The target is dihydrofolate reductase from Bacillota.

Target sequence: MISIIAAAAKNGVIGAGGKIPWDIPEDMAYFRRITYGGAVIMGRRTYEDIGRPLPGRFNVVVSAKMQTAPEGTALAHSLAEAVEIAGNSGRENIFLCGGAAVYREGLAFADRIYLTVLDKEYSGDVYFPEFSEKEFRLTSYERCDSAPITFCIYDKCRLR

Starting minibinder sequence: MSRISAEEFRELFEFSMKKFGVELSPEKAEMVERELRADFQDFESFKSLRELADAFYEEVKSAGGLDKRTAIRLVMYIYLFSDIPN

This is the structural model for those sequences.
């Protein structure tokens, strides 16, 4: 199963100046709970920002230009290659964890979107890609009691 | 939380301090690391990661050079690499 996992401001912002503009522990805990035991796919910039492989997960880094995988990761030169590598990892769940290019391209692969939506608008220069509610249906949401966020789940609409 | 060794914790702590631009004297940095490690070792006594972050900040705020937002960032970053089940 291939899923996108992201957090976005009310206005769709996911980044500002190469940084996440909020610090919300509840979303970090959610990210870990959802992704643990799976395969995680990240763009090079996202991986460089975290700086080390995520434990308990099979880590794939996407970069057209890198020649050597960072220690503890697999290297793919495209998102399609990353999905193939992750599919051969023995992990049942594959998570597309950003950045913007991975999310945008990932809409063609994803069966599900885990989207944490913040109550506020944030100024930023990177946005979560638009997606059709005809292709992805909101199937779950949970308001967080202790932070200004809602955990949303969208499932791909299947005509089979 | 006993899955991460004291040495691994120190390396992760030092990396996170540099990442977030935290400049403390060696004595203050050692105290901050000690308090944070103790809180993670007792992770299950907290109701949430936010509660741990708030407690950590209260323990170290008098050291100076560390505001609440940065304390939360340190906690979140360390947690991201923790091997805590569930």
């Amino acid at each position: 199963m291939i899923s996108i996992i992201a957090a976005a401001a009310k206005n769709g912002v996911i980044g500002a100046g190469g940084k996440i503009p909020w610090d919300i522990p509840e979303d970090m805990a959610y990210f870990r709970r959802i992704t643990y035991g799976g395969a995680v796919i990240m763009g090079r910039r996202t991986y460089e920002d975290i700086g080390r492989p995520l434990p308990g997960r099979f880590n794939v880094v996407v970069s057209a230009k890198m020649q050597t995988a960072p220690e503890g990761t697999a290297l793919a030169h495209s998102l399609a290659e990353a999905v193939e590598i992750a599919g051969n990892s023995g992990r049942e769940n594959i998570f597309l964890c950003g950045g913007a290019a991975v999310y945008r391209e990932g809409l063609a692969f994803a069966d599900r979107i885990y989207l944490t939506v913040l109550d506020k608008e944030y100024s930023g220069d990177v946005y979560f890609p638009e997606f059709s509610e005809k292709e992805f249906r909101l199937t779950s949401y949970e308001r967080c009691d202790s932070a200004p966020i809602t955990f949303c789940i969208y499932d791909k609409c299947r005509l089979r | 939380m006993s899955r991460i060794s004291a040495e691994e914790f120190r390396e992760l702590f030092e990396f996170s301090m540099k990442k977030f631009g935290v400049e403390l004297s060696p004595e203050k940095a050692e105290m901050v690391e000690r308090e944070l490690r103790a809180d993670f070792q007792d992770f299950e006594s907290f109701k949430s990661l936010r509660e741990l972050a708030d407690a950590f900040y209260e323990e170290v705020k008098s050291a100076g050079g560390l505001d609440k937002r940065t304390a939360i960032r340190l906690v979140m970053y360390i947690y991201l690499f923790s091997d805590i089940p569930n």

All structures and outcomes here are computed predictions, and none was measured in an experiment.

## Mutant 1: positions 1 and 72

M to G at position 1 with I to T at position 72 in the binder was expected to raise affinity for the target, and both were carried forward. Position 1 had no stable target contact either way, and the smaller, polar T72 on helix 4 rested against target P25 just as isoleucine had. Target R32 traded a hydrogen bond with the backbone of binder S82 for one with binder N86. These contacts did not clearly explain the gain, and neither substitution was tried alone.

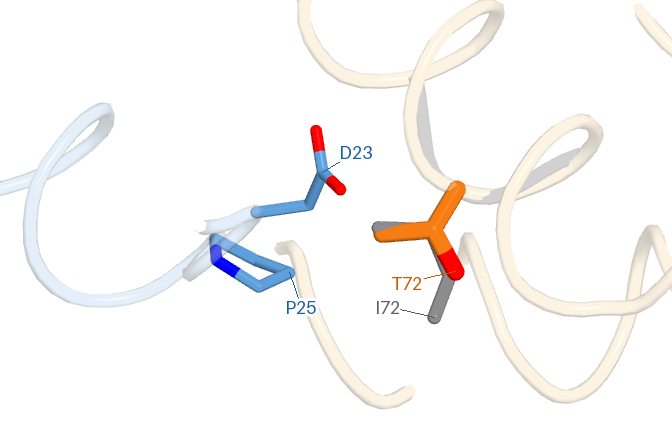
I to T at position 72 near target D23 and P25, with the old side chain gray, the new one orange and target residues blue. Dashes in these pictures mark polar contacts in a single prediction; the text goes by what most predictions agree on, which may be fewer bonds.

## Mutant 2: positions 11 and 80

The mutant with E to Q at position 11 and L to S at position 80 was one to drop, predicted to bind far worse than the best design so far. On helix 4, L80 had nestled against hydrophobic target M28, F31 and L54, while serine only grazed that area. Losing this nonpolar packing was the likelier cause, although the helix 1 substitution also removed a glancing contact between binder E11 and target R52.

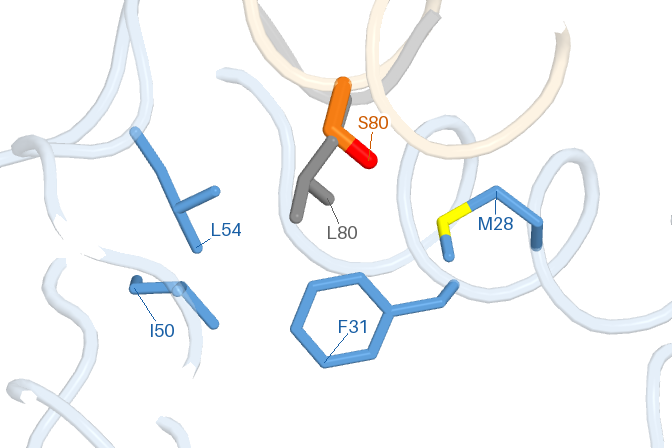
L to S at position 80, with target M28, F31, I50 and L54.

## Mutant 3: positions 50, 72, 76 and 86

It seemed that R to Y at position 50, T to L at position 72, M to I at position 76 and N to I at position 86 left predicted affinity far lower. The mutant could not be placed reliably on the target, so its new contacts were unknown. Binder R50 on helix 3 had formed a salt bridge with target E26, which tyrosine cannot replace. A branched isoleucine may also have fitted poorly where the flexible M76 of helix 4 had lain across target D23, I24, P25 and M28.

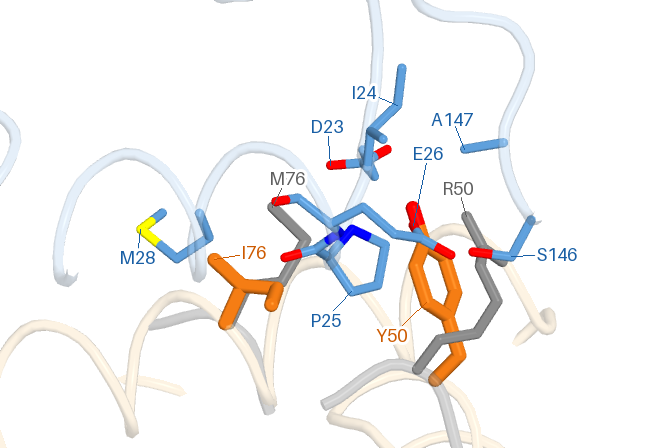
M to I at position 76 and R to Y at position 50, overlaid on the earlier pose near target P25, E26 and M28.

## Mutant 4: positions 12, 50, 79 and 81

Together, L to I at position 12, R to Y at position 50, Y to W at position 79 and F to G at position 81 were expected to lower affinity sharply. No dependable binding arrangement emerged. The charge facing target E26 was again gone, and a larger ring replaced binder Y79 against target M28, A29 and R32. Glycine may also have loosened the end of helix 4, but the blame could not be assigned to one substitution.

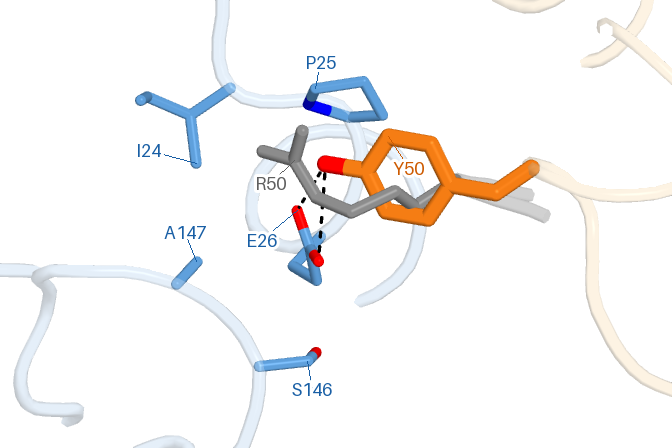
R to Y at position 50, with target I24, P25, E26, S146 and A147.

## Mutant 5: positions 49, 69, 72 and 76

The mutant with L to W at position 49, R to Y at position 69, T to W at position 72 and M to Y at position 76 was a discard, with far weaker predicted binding and no trustworthy complex. Binder L49, T72 and M76 had all gathered around target P25, so three aromatic rings probably crowded that spot. Tyrosine also could not keep the salt bridge from binder R69 to target D23.

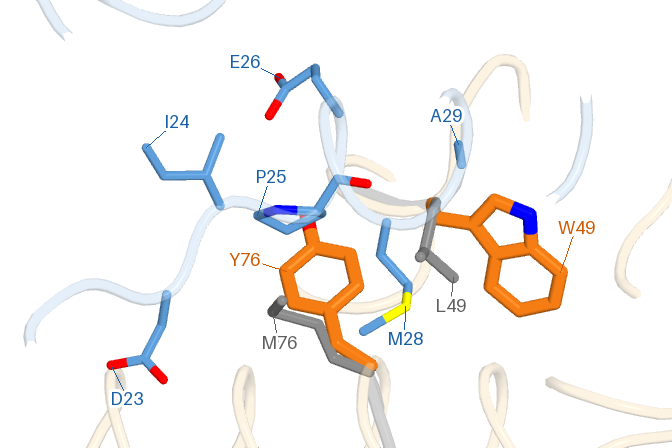
M to Y at position 76 and L to W at position 49, overlaid on the earlier pose near target P25 and M28.

## Mutant 6: position 81

F to V at position 81 appeared to leave predicted affinity higher, and it joined the best design so far. At the end of helix 4, phenylalanine had touched target I50 and the loop from R52 to P55. Valine touched only target R52, while binder D83 settled against target P55. The smaller side chain may have let the binder's tail sit more comfortably, a reminder that more contacts need not mean a better fit.

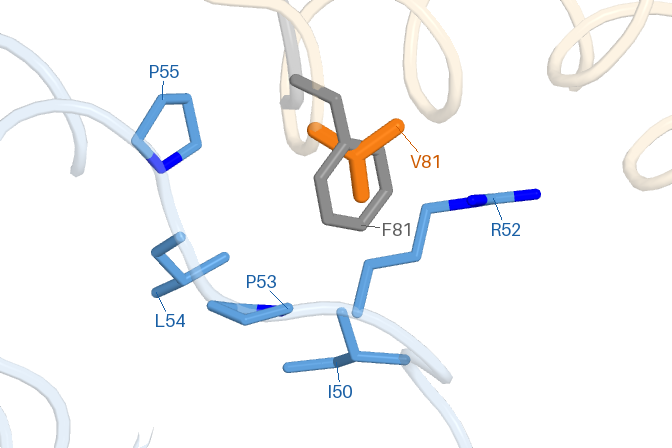
F to V at position 81, with target I50, R52, P53, L54 and P55.

## Mutant 7: positions 19, 69, 76 and 79

K to A at position 19, R to S at position 69, M to K at position 76 and Y to M at position 79 were together expected to lower affinity greatly. The binder's placement became uncertain. Plausible costs were a lysine charge against nonpolar target P25 and M28, and the loss of the salt bridge from binder K19 on helix 1 to target D49.

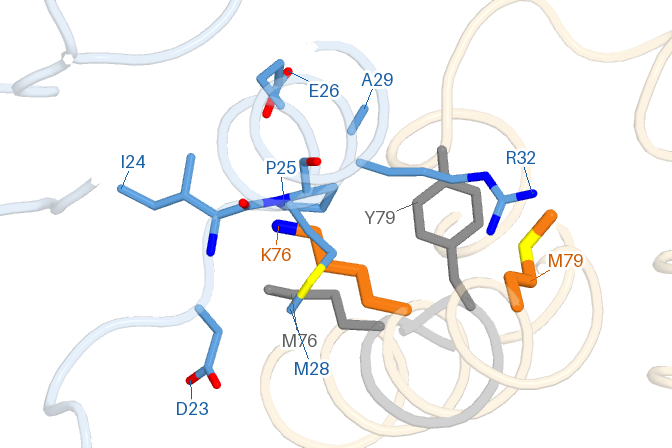
M to K at position 76 and Y to M at position 79, overlaid on the earlier pose near target P25, M28 and R32.

## Mutant 8: positions 12, 72, 73 and 76

The combination of L to F at position 12, T to Y at position 72, R to V at position 73 and M to D at position 76 was dropped, as it was predicted to bind far worse. It gave no reliable structure of the complex. Target D23 would have lost its salt bridge with binder R73 and gained an acidic neighbour at binder position 76, so repulsion may have contributed.

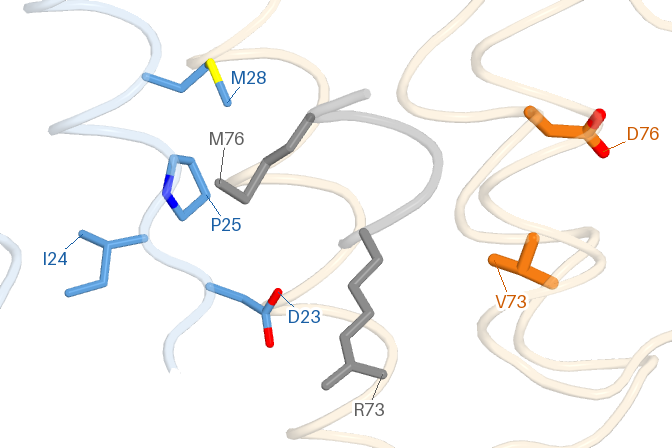
M to D at position 76 and R to V at position 73, overlaid on the earlier pose near target D23, P25 and M28.

## Mutant 9: position 81

It seemed that V to A at position 81 left predicted affinity about where it was, so valine stayed. Alanine still reached target R52, and binder F15 on helix 1 picked up contacts with target I50 and G51. Valine's extra methyl groups apparently added little.

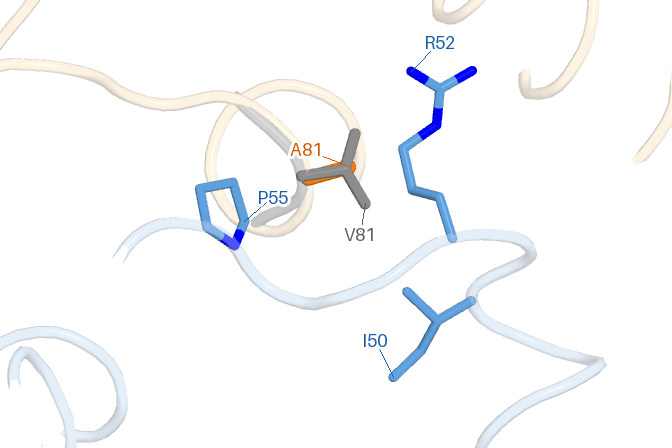
V to A at position 81, with target I50, R52 and P55.

## Mutant 10: positions 69, 77, 81 and 83

R to K at position 69, Y to F at position 77, V to E at position 81 and D to Q at position 83 were expected to lower affinity by a wide margin. With no credible pose, only the old contacts offered clues. Phenylalanine lacks the hydroxyl that had linked binder Y77 to the backbone of target I50, and binder D83 had hydrogen-bonded to target Y36. Binder E81 may also have suited the largely nonpolar surroundings poorly, despite nearby target R52.

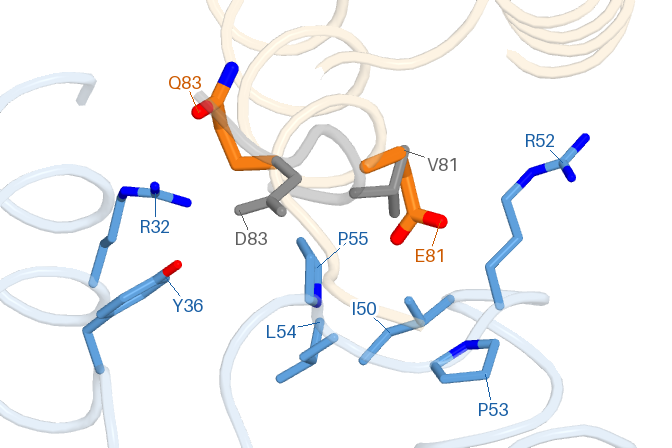
V to E at position 81 and D to Q at position 83, overlaid on the earlier pose near target Y36, R52 and P55.

## Mutant 11: position 49

The mutant with L to Q at position 49 was one to drop, with much weaker predicted binding. On helix 3, glutamine still met target P25 and M28, but binder Y79 lost its packing against target M28 and A29. A polar amide probably suited this hydrophobic patch poorly and unsettled the neighbouring tyrosine.

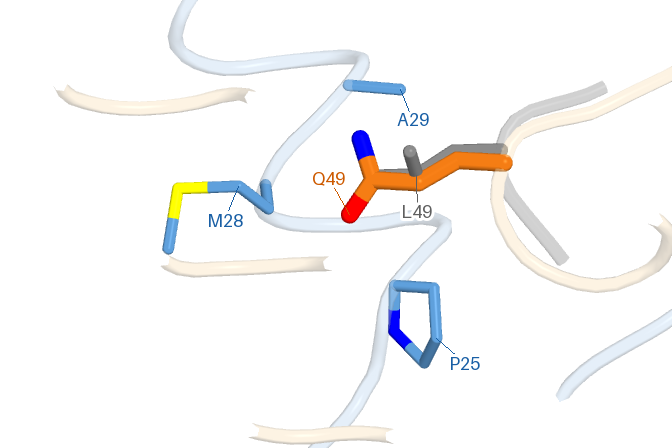
L to Q at position 49, with target P25, M28 and A29.

## Mutant 12: positions 16 and 52

S to R at position 16 with L to M at position 52 appeared to leave predicted affinity far lower. Unlike serine, R16 reached from helix 1 to hydrogen-bond with the backbone of target D49. However, the binder shifted: its K19 lost a hydrogen bond to that backbone, and its Y79 and L80 came away from target A29 and I50, respectively. Binder position 52 on helix 3 had no lasting target contact, so any effect from it was presumably indirect.

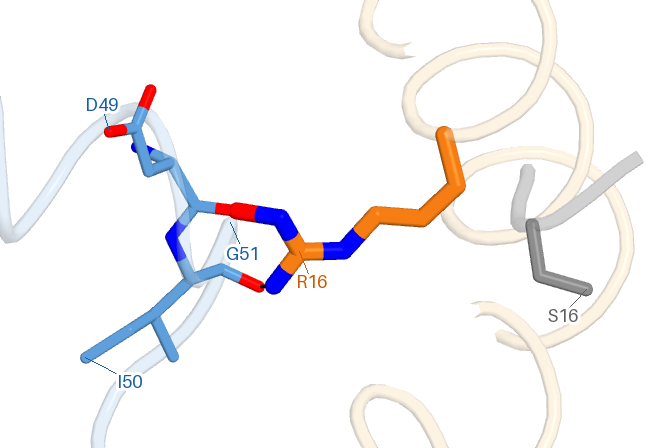
S to R at position 16, with target D49, I50 and G51.

## Mutant 13: position 19

K to Q at position 19 in the binder was expected to leave affinity essentially intact, and lysine was retained. Glutamine kept the hydrogen bond to the backbone of target D49 but gave up the salt bridge. It also removed a positive charge close to the target's own K19, so the effects may have cancelled.

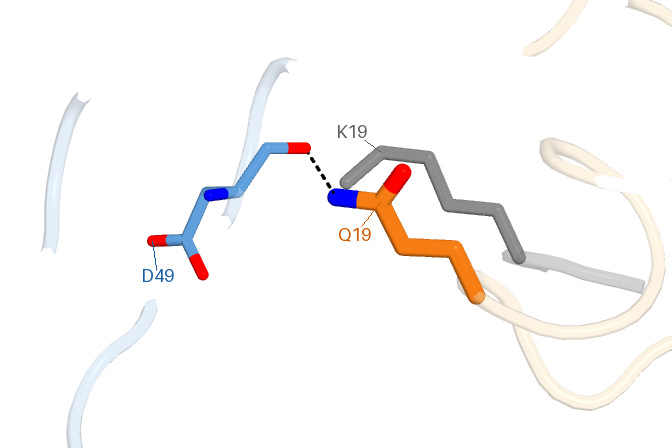
K to Q at position 19, with target D49.

## Mutant 14: positions 12, 16, 34 and 62

The mutant with L to I at position 12, S to R at position 16, R to K at position 34 and S to P at position 62 was a keeper, predicted to bind better, and all four were carried forward. Binder R16 hydrogen-bonded to the backbones of target D49 and I50, a natural role for arginine's several donors. Binder I12 stayed against target R52, which gained a salt bridge with binder E8, although binder K19, Y77 and D83 lost hydrogen bonds.

Binder K34 on helix 2 and P62 on helix 3 had no persistent target contact, and no substitution could take sole credit. Still, the result suggested that M52, alone or with R16, had been the trouble in mutant 12.

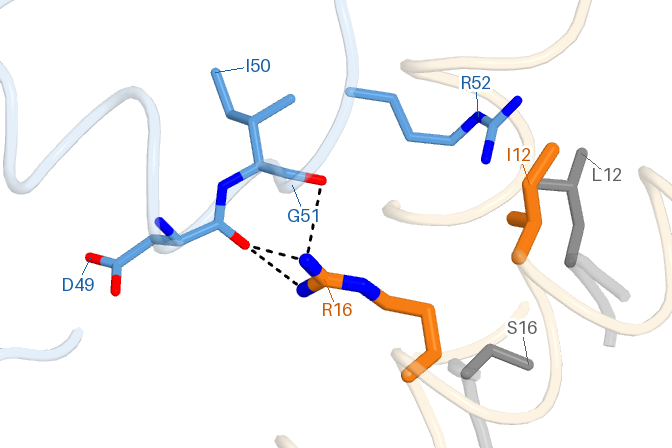
S to R at position 16 and L to I at position 12, with target D49, I50, G51 and R52.

## Mutant 15: position 81

It seemed that V to F at position 81 left predicted affinity far lower. The restored ring touched target I50, R52, L54 and P55, but binder E8 and L80 lost packing against target R52 and I50, respectively, and binder R69 lost its hydrogen bond to the backbone of target P21. In line with mutant 6, bulk here appeared to compromise the fit elsewhere.

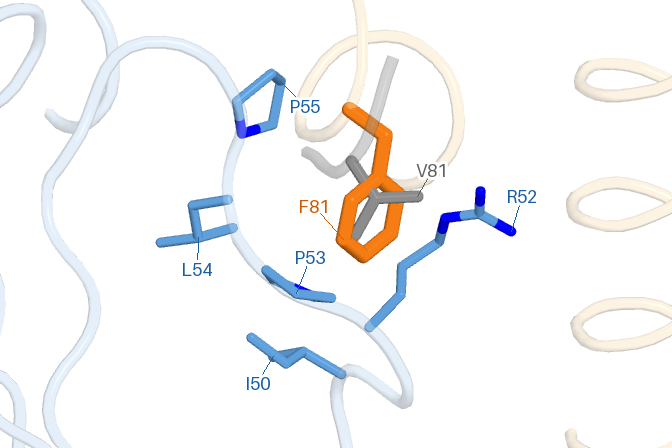
V to F at position 81, with target I50, R52, L54 and P55.

## The final design and the target's preferences

Mutant 14 was the overall best, predicted to bind far better than the start and with a confidently modelled interface. Its new residues were G1, I12, R16, K34, P62, T72 and V81.

Final sequence: GSRISAEEFREIFEFRMKKFGVELSPEKAEMVEKELRADFQDFESFKSLRELADAFYEEVKPAGGLDKRTATRLVMYIYLVSDIPN

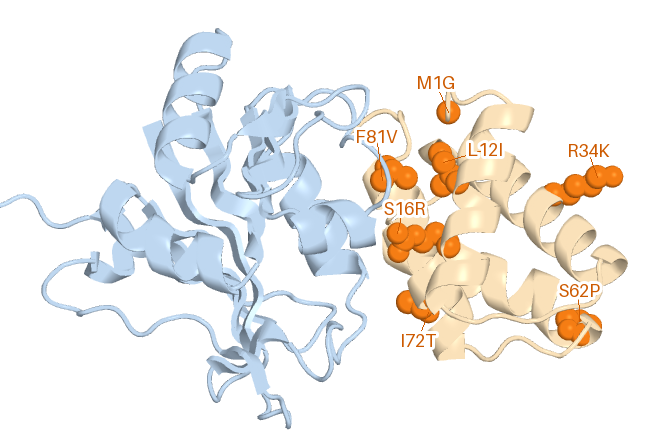
The final complex, with the target pale blue, the binder pale orange and side chains that differ from the start as orange spheres.

The predictions favored a hydrophobic centre, with binder L49, M76, Y79 and L80 covering the target surface around P25, M28, F31 and L54. Around it they favored complementary charges: binder R50 facing target E26, binder R69 and R73 facing target D23, and binder E8 and E11 facing target R52. Hydrogen-bond donors at binder positions 16 and 19 suited the region of target D49, with the charge at 19 dispensable.

The clearest preferences, from single substitutions, were for nonpolar leucine over glutamine at binder position 49 and for small valine or alanine over phenylalanine at 81. The predictions also argued against serine at 80, a charge at 76 and crowded aromatic rings around target P25, though those were only tried alongside other substitutions.